A phenylalanine on a helix, flanked by arginines, marked the binding site on the target, a putative enzyme from Acidobacteriaceae. Nearby strands offered a mixture of nonpolar and acidic side chains.

Target sequence: MILFDPEEAAASGVAGLPVRSTLGRALAAAQAAVGLSGEVTVMLTTDVGIRRLNRRFRGKNKATDVLSFPAADPALGVAGDLAISVETAERQAAEQGHGLNVELRVLMLHGILHLAGYDHETDAGEMAALEARLRERLRLPQGLIERAGIERIGLDAAAGRRKKRT

Starting design, an 84-residue minibinder: MSRRRRRGVEYGGHLALLALMLDRGFSEDEVAEIIAEILRRALPSSREQIEAFLEIIMREAREESPELARRFESVRRRVERKMR

Structure prediction before any mutation:
Amino acid sequence: MILFDPEEAAASGVAGLPVRSTLGRALAAAQAAVGLSGEVTVMLTTDVGIRRLNRRFRGKNKATDVLSFPAADPALGVAGDLAISVETAERQAAEQGHGLNVELRVLMLHGILHLAGYDHETDAGEMAALEARLRERLRLPQGLIERAGIERIGLDAAAGRRKKRT
Amino acid sequence: MSRRRRRGVEYGGHLALLALMLDRGFSEDEVAEIIAEILRRALPSSREQIEAFLEIIMREAREESPELARRFESVRRRVERKMR
């Protein structure tokens, strides 16, 4: 499900912002590609909104591009939530030379991987490697993680994969 | 909020998003409609599953603040009416 922060909808009037149904289809495609079952809700918000979430619920006082909040009990058929800063996505889209709609799809895929239990801050690059493969499948451009050149290391040294081998 | 409670807080993510919605001007009825839509999409939704989902949110709201707990009690009642 796709939600818009009222301040994002009122303040931006963003002409390049895709319609809810387009984003909903992109979300479903990302979930299928990752193999994440359950309902996901994505809120498109501002830098202020995502910084507030990051401070209050993650203990960090900074804006970021995407936050993920996995469900407490996946057995209830709900996988979790994502928050995406449209303002940060616009800046990143400009840096990468693609449209906002493409960047939002890239960020949704990244967030879905986090909801599935991947964590690029604690792994050895396995999330980045998987993300690169899934971007190719979804016909999405390569992202910032790919520019770091860690794709092959991530596939072989996947800490999440080693945990899941049990 | 301790990192050792990471699953309870970081994985109870619906409170975070729903609290932001209230702070950003969504009404309690609008938040309740969003929760009801989440539950309708999450198949199958038995009465026990609806109550379990709402109790997770209520527990986290009580741990966060008394004001948030009061707002989510109203939200919970509205969800229960919408899910009949």

All structures and outcomes described here were computed, and none was measured.

## Step 1: position 49

The first change put lysine in place of binder Gln49, which lay against target Leu76. It was predicted to make the binder tighter than the starting design, and was kept. Lys49 still met that leucine, while binder Tyr11 gained contact with target Phe57; the local contacts did not explain the gain.

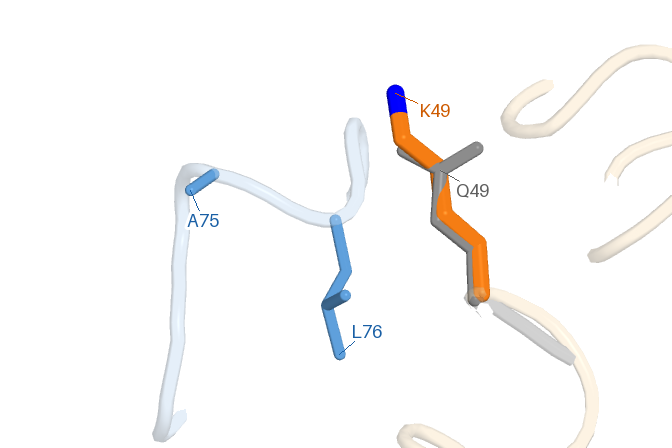
Lysine (orange) in place of Gln49 (gray), with target Ala75 and Leu76 (blue). Here and below, any dashes link polar atoms that lie close in one sampled model; the text counts only contacts that most of the models share.

## Step 2: positions 13 and 43

Alanine went in place of both Gly13, which grazed the target around Pro70, and Leu43, which had no lasting contact. The variant was predicted to bind about as well as the running best, and was set aside. Ala13 met target Phe69, Ala71 and Gly80 and hydrogen-bonded to the Pro70 backbone, gains perhaps offset by binder Ala52 leaving target Leu76.

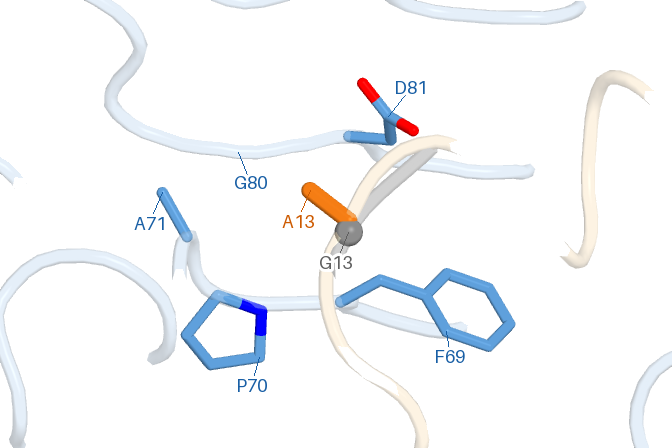
Alanine in place of Gly13, with target Phe69, Pro70, Ala71 and Gly80.

## Step 3: positions 7 and 16

Glycine went in place of noncontacting Arg7, and valine in place of Ala16, which touched target Phe57 and Phe69. In simulations, the variant was predicted to bind less favorably than the running best. Val16 also reached target Leu53, but binder Asp23 lost its salt bridge to target Arg56. Branching may have suited this aromatic patch poorly, although neither change was isolated.

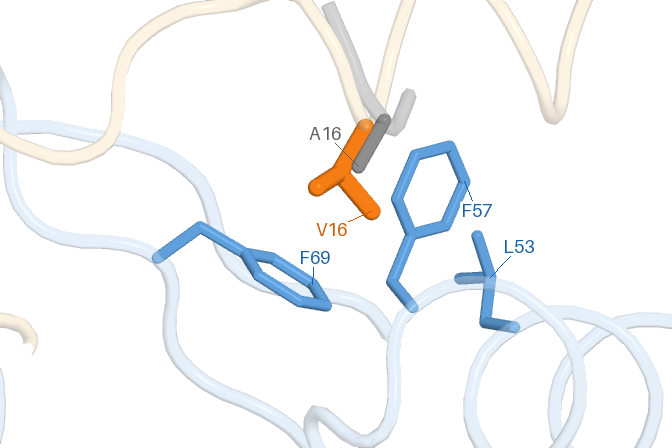
Valine in place of Ala16, with target Leu53, Phe57 and Phe69.

## Step 4: position 72

Tyrosine was assessed in place of Phe72, off the interface in the binder's fourth helix. The modelled variant performed like the running best and was not retained. Tyr72 also lacked a steady target partner, so its hydroxyl presumably added little.

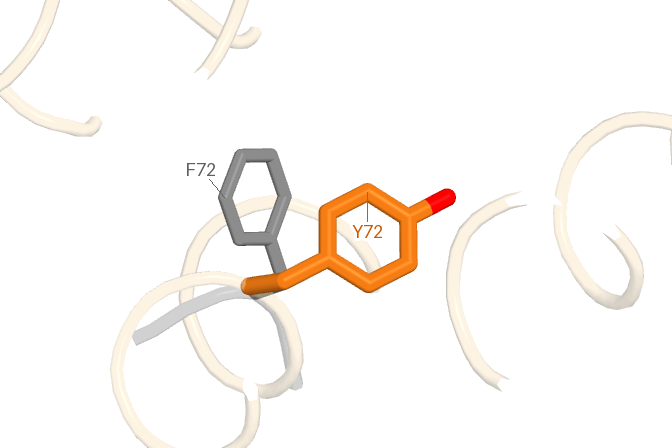
Tyrosine in place of Phe72, with no target residue nearby.

## Step 5: position 38

Histidine went in place of Ile38, a second-helix residue resting on target Met1. This was predicted to make the binder far looser than the running best. His38 touched target Met1, Glu39 and Val78, but neighboring binder residues Glu37 and Arg41 lost packing. A polar ring probably fitted badly where an aliphatic side chain had sat.

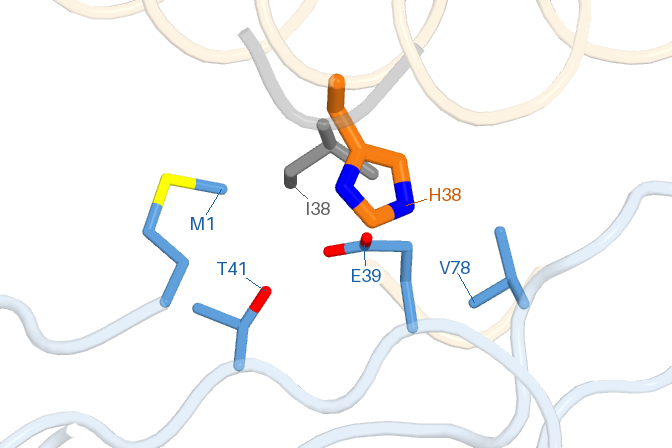
Histidine in place of Ile38, with target Met1, Glu39 and Val78.

## Step 6: positions 17 and 60

Isoleucine went in place of Leu17, which contacted target Met43 and Asp81, and tryptophan in place of Glu60, which skimmed target Ala72. Versus the running best, predicted binding was worse. Ile17 kept both partners and Trp60 only brushed target Arg56, while binder Tyr11 and Ile56 lost contacts. Either altered branching or added bulk could have disturbed the fit.

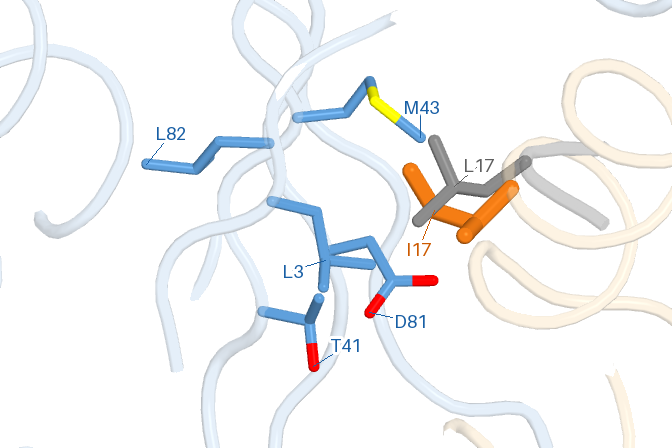
Isoleucine in place of Leu17, with target Thr41, Met43 and Asp81.

## Step 7: positions 24 and 53

Asparagine went in place of Arg24, salt-bridged to target Asp5 and Glu7, and valine in place of Phe53, which covered target Leu76 and Val78. The simulated variant bound far less favorably than the running best. Asn24 hydrogen-bonded to target Arg52 but formed no salt bridges, and Val53 fell short of target Val78. Either loss may have contributed.

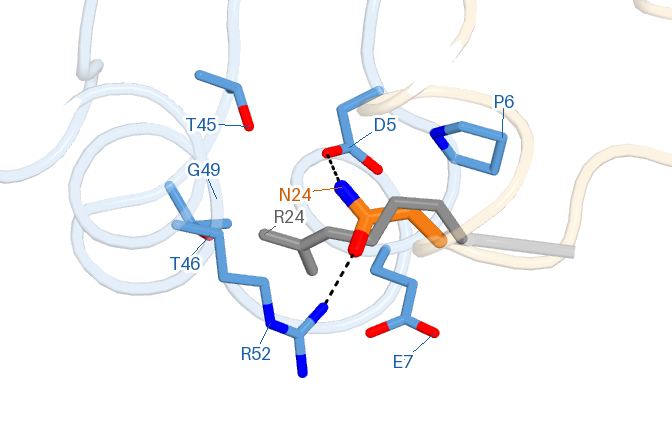
Asparagine in place of Arg24, with target Asp5, Glu7 and Arg52.

## Step 8: positions 16 and 29

This step assessed proline in place of Ala16, against target Phe57 and Phe69, with glutamate in place of noncontacting Asp29. The modelled binder outperformed the running best, and both changes were carried forward. Pro16 kept both aromatic partners, and Glu29 stayed off the target. Proline may have stiffened the start of the first helix, though a contribution from glutamate could not be excluded.

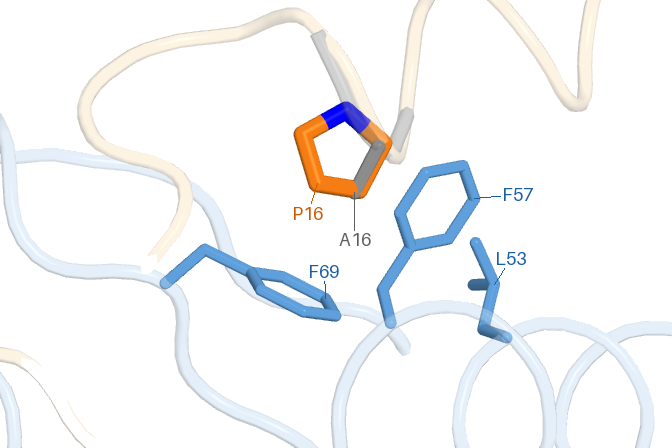
Proline in place of Ala16, with target Leu53, Phe57 and Phe69.

## Step 9: positions 20 and 41

Alanine went in place of Leu20, nestled against target Met43, Gly49 and Leu53, and tyrosine in place of Arg41, which touched target Met1 and paired with Glu39. Together they made the modelled binder much looser than the running best. Ala20 retained only target Leu53, and Tyr41 scarcely reached target Glu39. Lost packing and the missing salt bridge were both plausible causes.

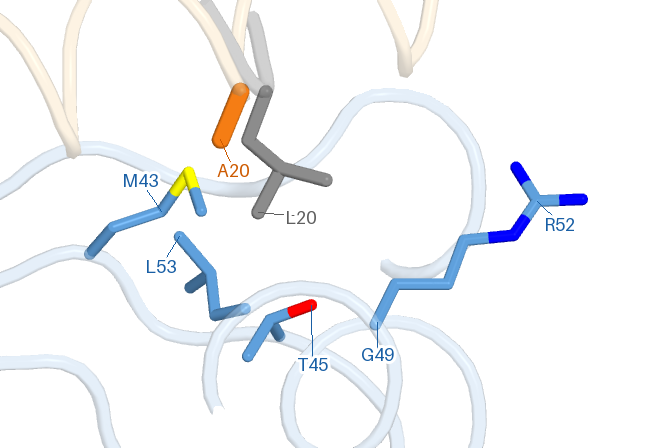
Alanine in place of Leu20, with target Met43, Gly49 and Leu53.

## Step 10: positions 41 and 64

Tyrosine in place of Arg41 returned, now with leucine in place of Glu64; the old residues formed salt bridges with target Glu39 and Arg56, respectively. The variant was predicted to bind far worse than the running best. Both replacements touched those partners, and Leu64 added target Phe57, but packing apparently could not substitute for charge pairing.

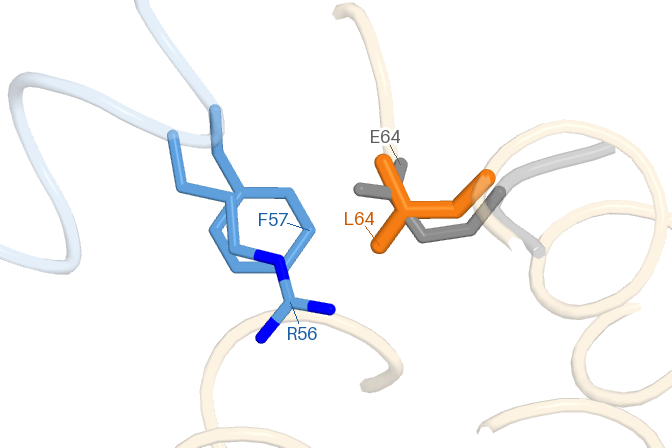
Leucine in place of Glu64, with target Arg56 and Phe57.

## Step 11: position 41

Methionine alone went in place of Arg41, the partner of target Met1 and Glu39. In complex with the target, this variant was computed to bind less favorably than the running best. Met41 lay against the glutamate without a salt bridge and no longer reached target Met1. This isolated change suggested that arginine's charge mattered beyond its long, flexible chain.

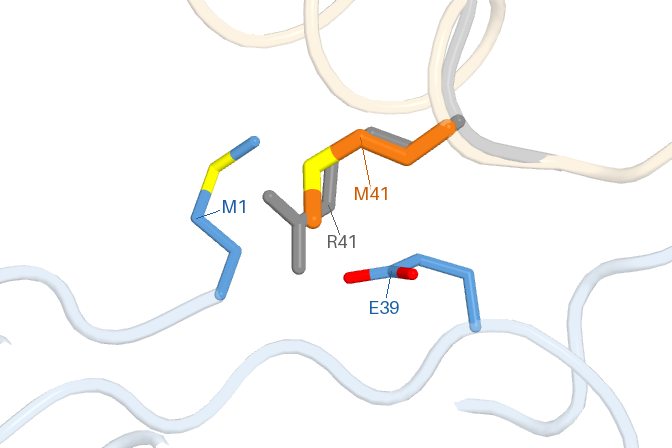
Methionine in place of Arg41, with target Met1 and Glu39.

## Step 12: positions 20 and 24

Glutamate was assessed in place of Leu20, which met target Met43, Gly49 and Leu53, with isoleucine in place of Arg24, which engaged target Asp5, Glu7 and Thr46. Predicted performance resembled the running best, which stood. Glu20 kept target Leu53 and bridged to target Arg52 as binder Asp23 lost that pairing. Ile24 covered target Asp5, Pro6 and Met43, so the two positions seemingly traded polar and nonpolar roles.

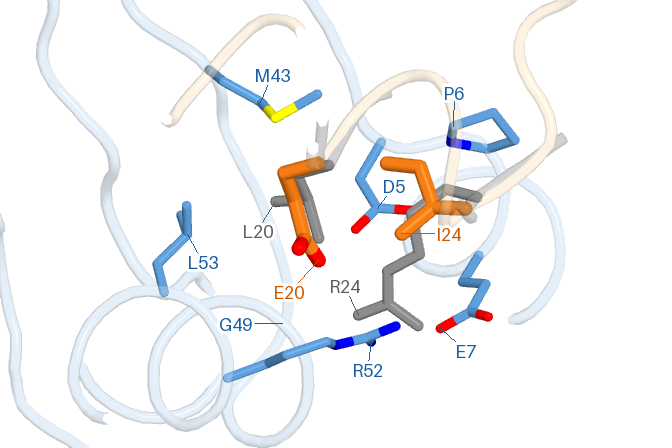
Isoleucine in place of Arg24 and glutamate in place of Leu20, with target Asp5, Pro6, Met43 and Arg52.

## Step 13: position 16

Isoleucine went in place of Pro16, seated on target Phe57 and Phe69. This was predicted to leave the binder far looser than the running best. Ile16 held no stable contact, and binder Tyr11 also left target Phe57. As with valine, the result suggested that this seat disfavored side chains branched near the backbone.

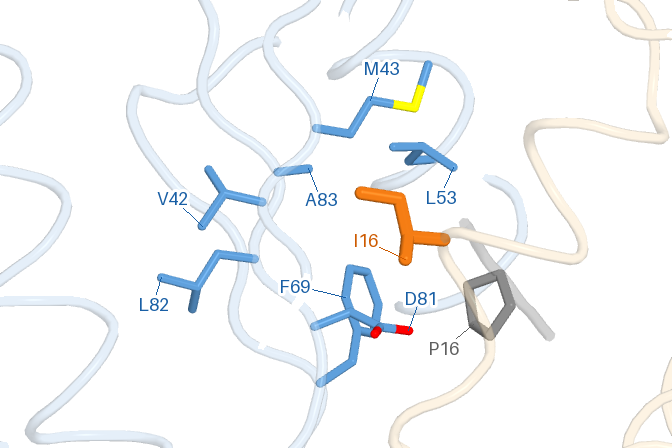
Isoleucine in place of Pro16, with target Met43, Leu53 and Phe69.

## Step 14: positions 13 and 14

Alanine went in place of Gly13, hydrogen-bonded to the target Pro70 backbone, and glycine in place of His14, which touched target Val78 and hydrogen-bonded to Asp81. Computed binding was better than for the running best, and both changes were kept. The binder shifted, with Ala13 bonding to the backbones of target Phe69 and Pro70 and touching Ala71 and Gly80. Gly14 held target Asp81 through its own backbone. Since Ala13 had brought no gain in step 2, glycine's flexibility may have helped the loop settle, though neither change was tested alone.

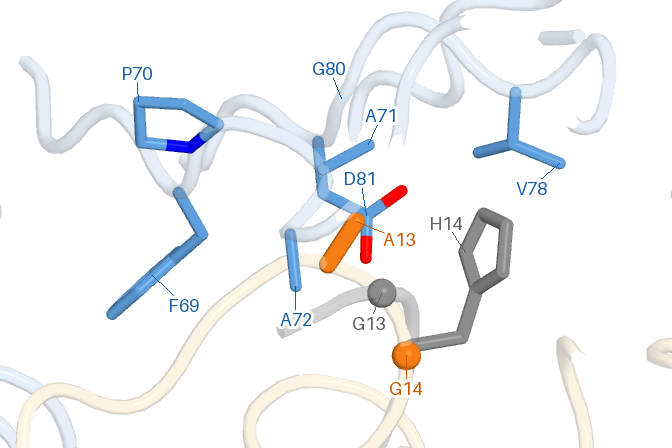
Alanine in place of Gly13 and glycine in place of His14, with target Phe69, Pro70 and Asp81.

## Step 15: positions 2 and 3

Asparagine went in place of Ser2 and threonine in place of Arg3, both outside the interface. The simulated variant bound about as favorably as the running best and was dropped. Neither new residue engaged the target, which probably explained the indifference.

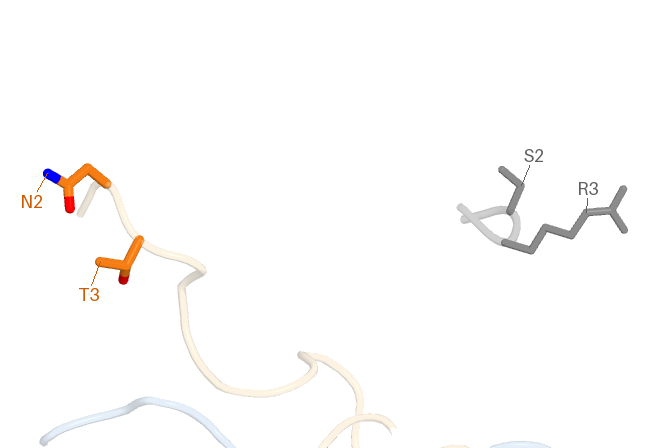
Asparagine in place of Ser2 and threonine in place of Arg3, with the old binder overlaid on the new pose and no target residue nearby.

## Step 16: position 15

Histidine was assessed in place of Leu15, which leaned on target Phe57. The modelled binder underperformed the running best. In a shifted pose, His15 met target Ala71 and Val78 and hydrogen-bonded to Asp81, while binder Ala13 lost its packing and its backbone bond to target Phe69. The new polar contact may have pulled the loop out of register.

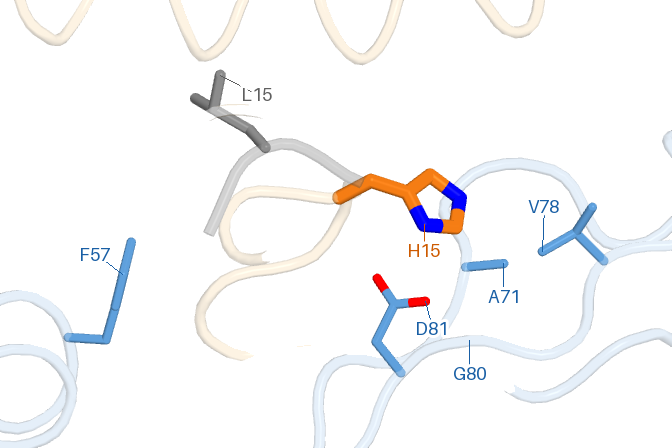
Histidine in place of Leu15, with target Phe57, Ala71, Val78 and Asp81.

## What the predictions favored

The overall best design came from step 14, carried Ala13, Gly14, Pro16, Glu29 and Lys49, and was predicted to bind far better than the start.

Final sequence: MSRRRRRGVEYGAGLPLLALMLDRGFSEEEVAEIIAEILRRALPSSREKIEAFLEIIMREAREESPELARRFESVRRRVERKMR

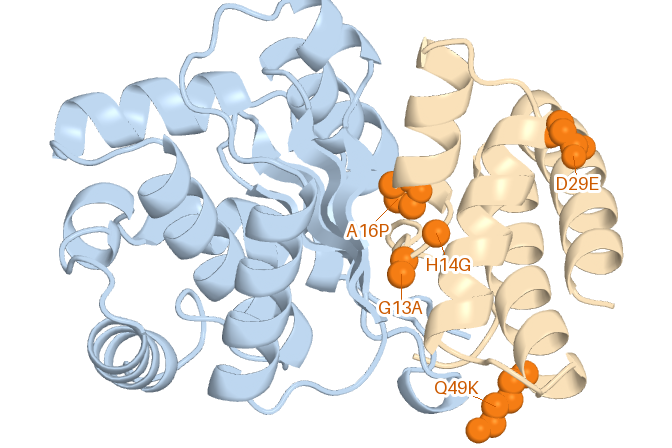
The final complex, with the target pale blue, the binder pale orange and the changed side chains as orange spheres.

The predictions favored small binder residues at 13 and 14, whose backbones bonded to target Phe69, Pro70 and Asp81, followed by leucine at 15 and a compact proline at 16 against target Phe57. Nonpolar binder residues Leu17, Ile38 and Phe53 covered target Met43, Met1 and Val78, respectively. Around them, the favored designs paired a positive side chain at 41 with target Glu39, and negative ones at 23 and 64 with target Arg56. Binder positions 20 and 24 accepted either tested pairing of a charged residue with a sizeable nonpolar one.

Single changes argued against histidine at 15 or 38, isoleucine at 16 and loss of charge at 41. Combined changes warned, less certainly, against valine at 16, shrinking 20 or 53, and neutralizing 64.